# Minibinder variants against glutathione peroxidase

The target is glutathione peroxidase from Basidiomycota.

Target sequence: MSAAVKQLVDTAISSQFIAVFSKSYCPYCRKAKALLNELSLPEGKSIKVFELDELDNGADIQNYLAEKTGQRTVPNIFIQGKHVGGSDDLSKAKSSGALTKLIQV

Starting binder sequence: SNEESQREKALGQDFSPEEMKRRLHIMFNVEPENLMTPKIRKEILAAVDQLSAEDLERIRQAAKEAGDDEEAFEGIGEVVEPEIERLRAQ

The two are predicted to dock like this:
């Protein structure tokens, strides 16, 4: 089980242009998704959302993310394999101009 | 802002169980429809109503220990989610 979760998460982070680990009831997750959906992404690039509260192994995924990144909270955001963090981290990256650089190919 | 917010960390204060439930209701009711669907909101509020005094104390402790509102909200979710799952199984 934990090996399967590790592989699932590591593959999602490495293969998705933007990966958002989320919970459907979380207002910070919705804020982050709204911000990301406003971005002009390179052609063919998209955002993948994993709603952990709707997945049978969501708790295990969240535990692994906490082990991997030091962050237990959702949203837990990765862009091109780099750990961005949560909602406040994303907003700061946008304000500083770092987010524009993170989404460049 | 401090004075305008029902921030999640504020739940770390010494509120009665009744006041804790009231604040949780406000927190989940003030979300605009575009942030939370009516179905999800209804399920969360039903779960909040079922929380024991012990559950509410776990929320208070999580809020006290949280470094920010995102962490405090995560602690709330960890207490509420099992009750949501229980209610959904009915």
């Amino acid at each position: 089980m934990s090996a399967a979760v590790k592989q699932l998460v590591d593959t999602a982070i490495s293969s998705q242009f933007i990966a958002v680990f989320s919970k459907s009831y979380c207002p910070y997750c919705r804020k982050a998704k709204a911000l990301l959906n406003e971005l002009s992404l390179p052609e063919g690039k998209s955002i993948k959302v994993f709603e952990l509260d709707e997945l049978d192994n969501g708790a295990d995924i969240q535990n692994y993310l906490a082990e991997k990144t030091g962050q237990r909270t959702v949203p837990n955001i990765f862009i091109q394999g780099k750990h961005v963090g949560g909602s406040d981290d994303l907003s700061k990256a946008k304000s500083s101009g770092a987010l524009t650089k993170l989404i460049q190919v | 802002s401090n004075e305008e917010s029902q921030r999640e960390k504020a739940l770390g204060q010494d509120f009665s169980p009744e006041e804790m439930k009231r604040r949780l209701h406000i927190m989940f009711n003030v979300e605009p429809e575009n942030l939370m669907t009516p179905k999800i909101r209804k399920e969360i509020l039903a779960a909040v109503d079922q929380l024991s005094a012990e559950d509410l104390e776990r929320i208070r402790q999580a809020a006290k220990e949280a470094g920010d509102d995102e962490e405090a909200f995560e602690g709330i979710g960890e207490v509420v989610e099992p009750e949501i799952e229980r209610l959904r199984a009915q």

All structures and outcomes here are computed predictions, untested by experiment.

## 1. E70Y

Binder E70, in helix 5, rests against target Y28 and S87 and hydrogen-bonds to the S87 backbone, close to the like-charged target D88. The prediction flags E70Y for a large affinity loss.

The variant has no reliable bound pose. Losing the hydrogen bond and adding a bulky ring probably outweigh any relief of charge repulsion. The starting design remains the parent sequence.

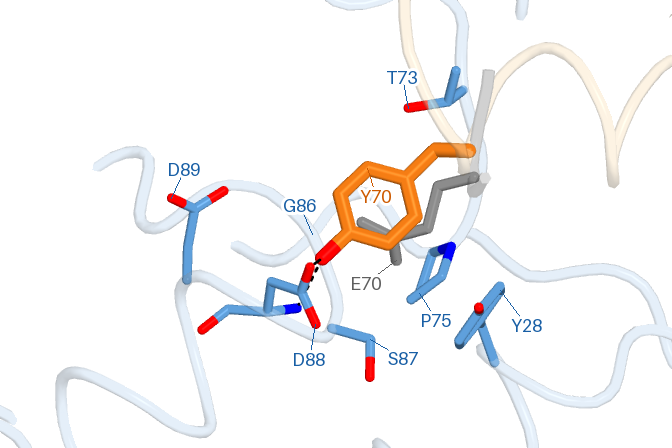
E70Y near target Y28, S87 and D88, with the old side chain gray, the new one orange and target residues blue. Throughout, dashed lines are the polar contacts of just the one model drawn; the text counts only contacts that most of the models share.

## 2. E74L

Binder E74, in helix 5, forms a salt bridge with target K23, hydrogen-bonds to Q62 and touches T73. Benchmarked against the parent sequence, E74L ranks lower for predicted binding.

The model cannot place this variant with confidence. Leucine can make neither polar interaction, which likely explains the drop. The edit is discarded.

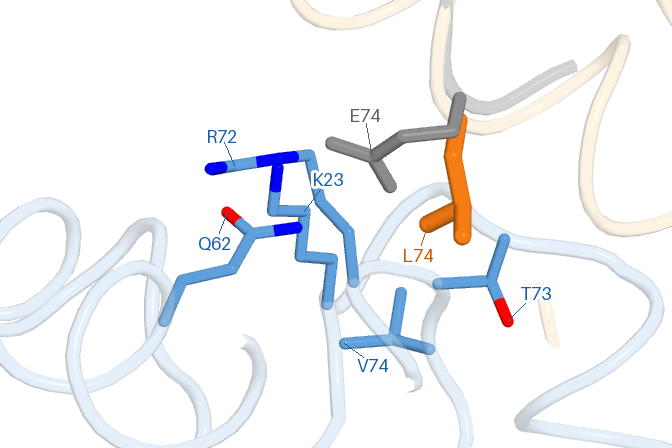
E74L laid onto the parent's pose, with target K23, Q62 and T73.

## 3. E31I

Binder E31 sits in a loop against target P27. With E31I, predicted affinity rises far above that of the parent sequence.

I31 still touches target P27. Binder N34 gains a backbone hydrogen bond to target R30, and binder L35 gains contact with target P27 and K31, while binder E8 loses its packing against target Y28. A nonpolar side chain probably suits the proline ring better than a carboxylate and may help seat the loop. E31I is carried forward.

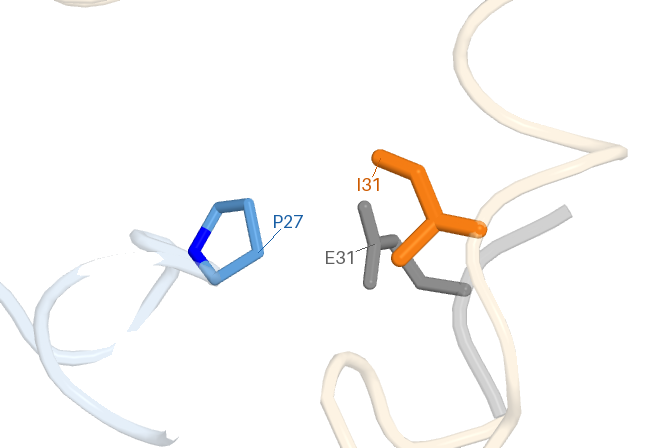
E31I beside target P27.

## 4. E4L

Binder E4, in helix 1, only grazes target Y28. The upshot for E4L is better predicted binding.

L4 now lies against target Y28, although binder M36 loses a contact with target P27. Leucine plausibly covers the aromatic ring without the cost of stripping water from a charge. The parent sequence becomes E4L/E31I.

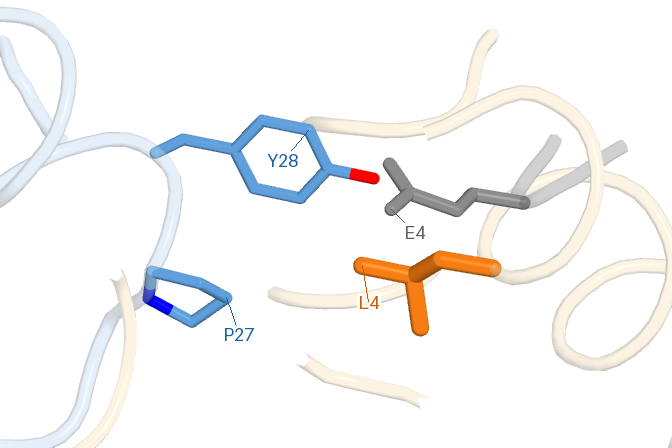
E4L with target P27 and Y28.

## 5. E8M

Binder E8, in helix 1, hydrogen-bonds to target Y28. E8M is flagged for a large loss of predicted affinity.

No dependable pose emerges. Methionine is a poor hydrogen-bond acceptor, so the result suggests that this position needs a polar partner for the tyrosine. E8 stays.

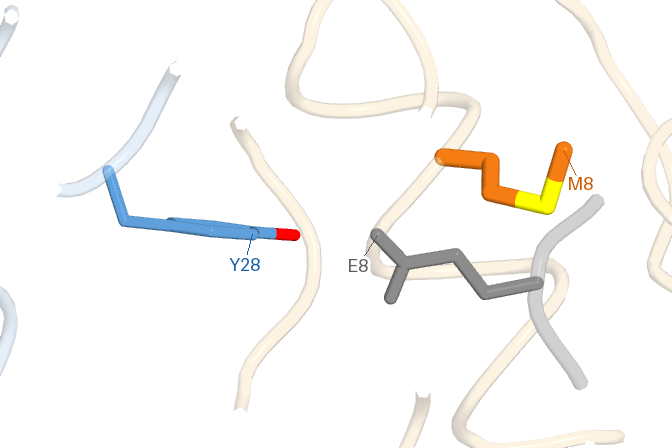
E8M laid onto the parent's pose, with target Y28.

## 6. L35W

Binder loop residue L35 contacts target P27 and K31. Compared with the parent sequence, L35W ranks about equally for predicted binding.

W35 keeps both contacts, and binder M36 regains its contact with target P27. The site seems to have room for a larger side chain without rewarding it. The edit is not kept.

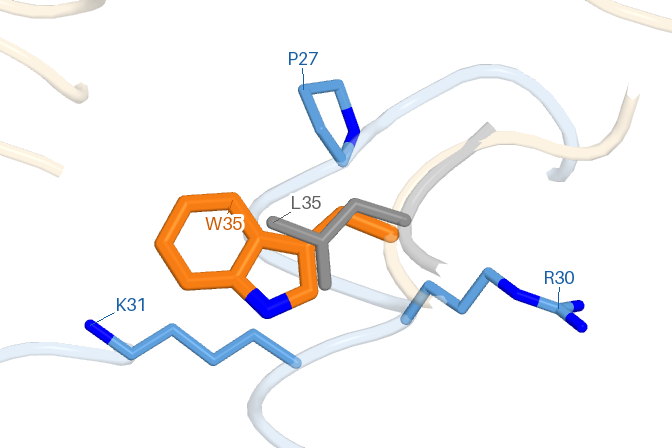
L35W with target P27, R30 and K31.

## 7. E85K

Binder E85, in helix 5, lies near target D53, another negative charge. With E85K, modelled affinity stays roughly level with the parent sequence.

K85 touches target D53 without forming a salt bridge, and binder G77 loses its backbone hydrogen bond to target Y25. Either the repulsion matters little or its removal is offset by that loss. The parent sequence is unchanged.

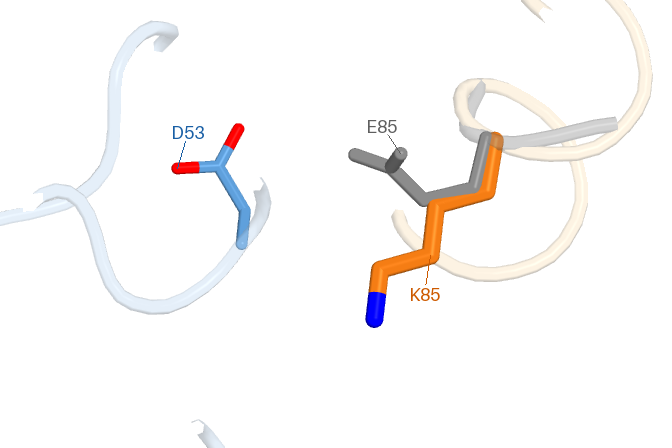
E85K beside target D53.

## 8. E81R

Binder E81, in helix 5, touches target K23, Y25 and D53, with a salt bridge to K23 and a hydrogen bond to Y25. The E81R variant is expected to bind the target worse.

R81 still touches target Y25 and D53 but makes neither polar bond. Binder I44 loses its packing against target Y25, and binder E74 and G77 lose hydrogen bonds to target V74 and Y25, respectively. Binder E78 takes up a salt bridge with target K23 and binder L35 reaches target R30, apparently too little to offset the charge reversal. E81 stays.

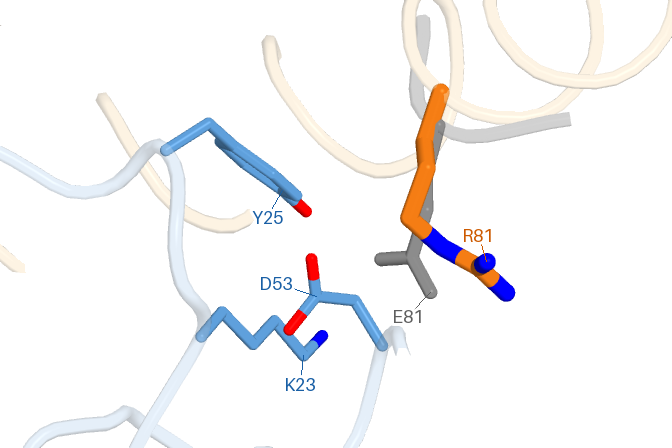
E81R with target K23, Y25 and D53.

## 9. F73I

Binder F73, in helix 5, lies across target Y25, C26, P27 and Y28. The prediction flags F73I for an affinity loss.

I73 reaches only target Y28, which also loses its contacts with binder L4 and E8. Binder M36 gains contact with target P27. The smaller, branched side chain probably cannot span the patch that the ring covers. The edit is dropped.

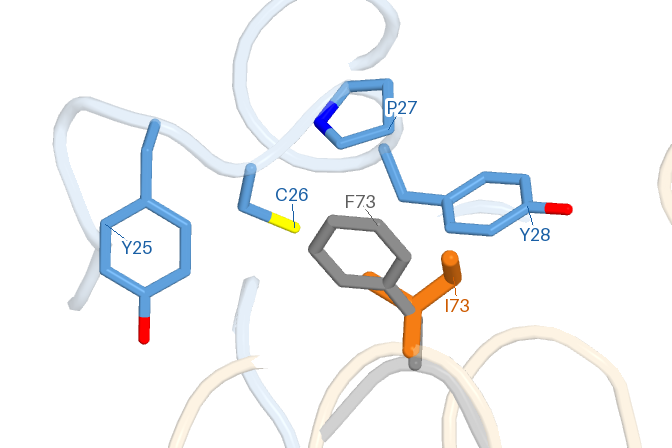
F73I with target Y25, C26, P27 and Y28.

## 10. F73Y

This step adds a hydroxyl to the binder ring that covers target Y25 through Y28. Benchmarked against the parent sequence, F73Y ranks lower for computed binding.

Y73 keeps those contacts and adds a hydrogen bond to the target Y25 backbone, so the contacts do not explain the decline. Burying the hydroxyl may cost more than the bond returns. F73 stays.

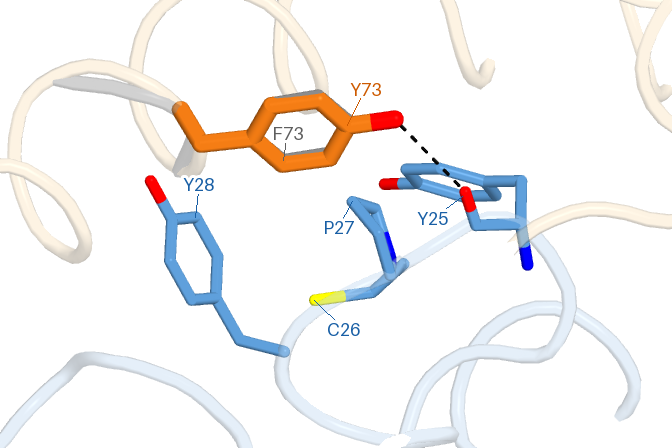
F73Y with target Y25, C26, P27 and Y28.

## 11. M36E

Binder loop residue M36 only brushes target Y25, P27 and R30. With M36E, predicted affinity sinks far below that of the parent sequence.

The bound arrangement becomes uncertain, and such light contacts hardly account for so large an effect. A charge may be poorly tolerated beside this nonpolar patch, or methionine may support the binder's own loop. The edit is discarded.

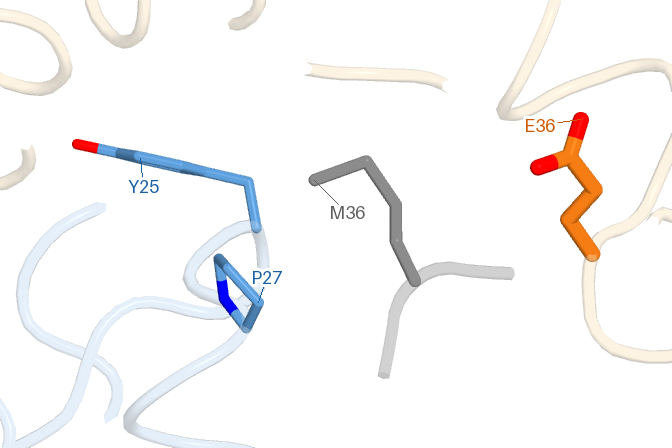
M36E laid onto the parent's pose, with target Y25 and P27.

## 12. N34M

Binder loop residue N34 hydrogen-bonds to target R30 through its backbone. N34M is predicted to bind about as well as the parent sequence.

M34 keeps the bond, as expected for an interaction that does not use the side chain. The edit is not carried forward.

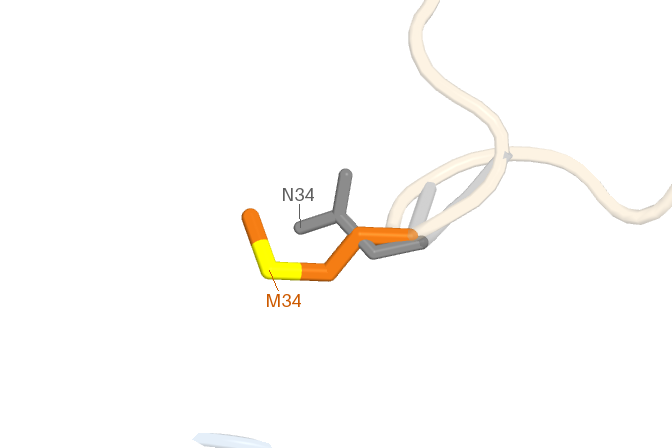
N34M, with no target residue close enough to draw.

## 13. E70W

In the current parent sequence, binder E70 touches target Y28 and S87 and hydrogen-bonds to the backbone of target S87 and D88. E70W is flagged for a steep fall in predicted affinity.

W70 contacts target Y28, T73 and D88 but makes neither hydrogen bond. Binder L4 and D69 stop packing against target Y28, and binder E74 loses its bond to the target V74 backbone. Together with E70Y, this suggests that aromatic bulk cannot replace a carboxylate accepting backbone hydrogen bonds. E70 stays.

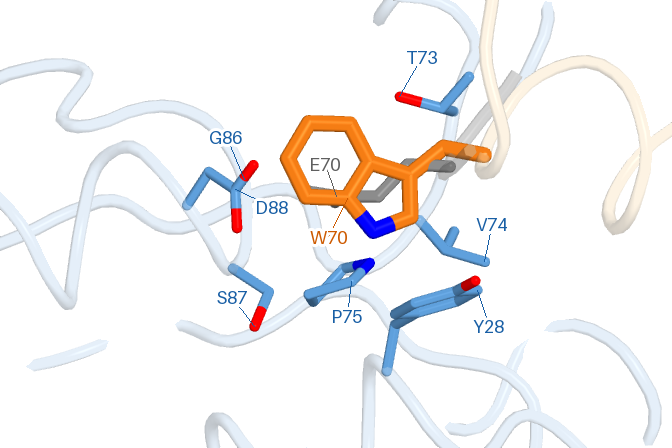
E70W with target Y28, T73, S87 and D88.

## 14. E74K

Binder E74 pairs with target K23, touches T73 and hydrogen-bonds to Q62 and the V74 backbone. Against the parent sequence, E74K ranks far lower for predicted binding.

The model finds no convincing pose. Lysine would put a positive charge beside target K23, which may explain why the penalty is larger than for neutral leucine in step 2. The edit is dropped.

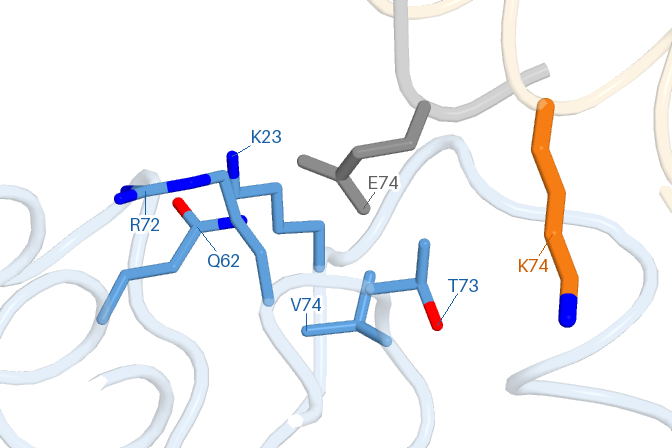
E74K laid onto the parent's pose, with target K23, Q62, T73 and V74.

## 15. N34D

This step puts an acid in place of binder N34, whose backbone bonds to target R30. The N34D variant's predicted affinity stays about level with the parent sequence.

D34 retains the backbone bond and forms no salt bridge with target R30. As with methionine, side-chain identity seems to matter little. N34 stays.

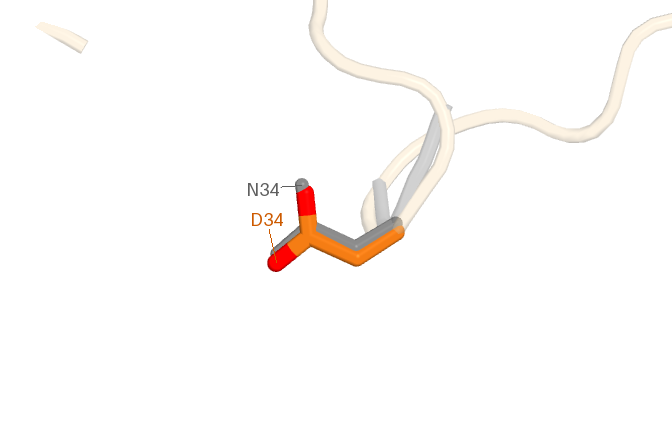
N34D, with no target residue within drawing range.

## 16. A53E

Binder A53, in helix 4, has no persistent contact with the target. For A53E, predicted binding comes out about the same.

E53 makes no lasting contact either, consistent with a position outside the interface. The edit is not kept.

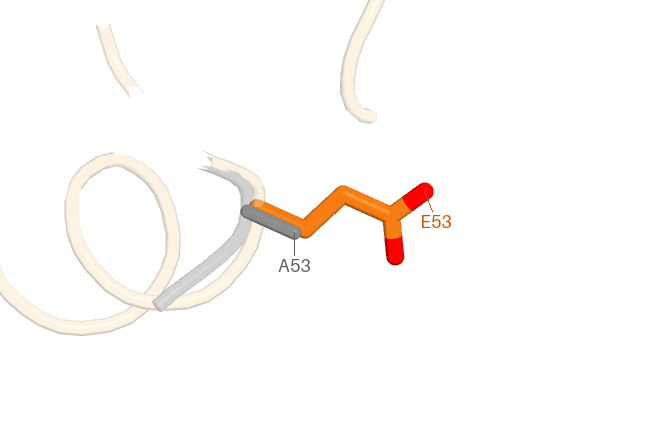
A53E, with no target residue near enough to show.

## Final design and what the target favors

The best design is E4L/E31I, with a confidently modelled interface and far better predicted binding than the start.

Final binder sequence: SNELSQREKALGQDFSPEEMKRRLHIMFNVIPENLMTPKIRKEILAAVDQLSAEDLERIRQAAKEAGDDEEAFEGIGEVVEPEIERLRAQ

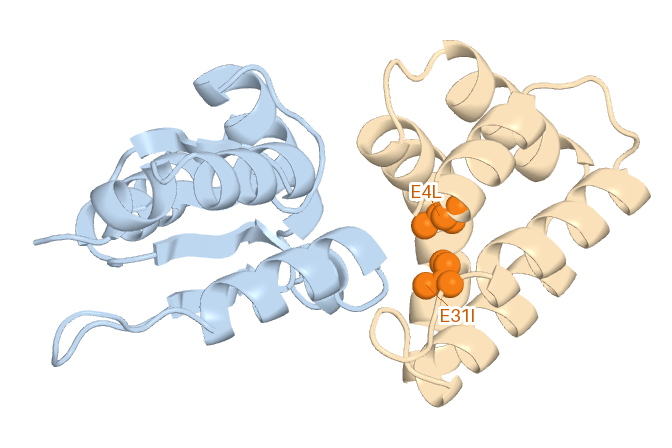
The final complex, with the target pale blue, the binder pale orange and the E4L and E31I side chains as orange spheres.

The predictions favor nonpolar cover over the target stretch from Y25 to Y28: isoleucine at binder position 31 against target P27, leucine at binder position 4 against target Y28, and phenylalanine at binder position 73 across the whole patch. Neither isoleucine nor tyrosine matches that phenylalanine.

Around this patch, they favor binder glutamates with specific target partners: E8 with Y28, E70 with the S87 and D88 backbone, E74 with K23 and Q62, and E81 with K23 and Y25. In these steps, trading glutamate for a nonpolar residue helps only where it makes no hydrogen bond or salt bridge to the target.

On the binder, the predictions disfavor aromatic bulk at 70, nonpolar replacements at 8 and 74, positive charge at 74 and 81, and glutamate at 36. Positions 34, 35, 53 and 85 tolerate the edits tried, with no predicted gain.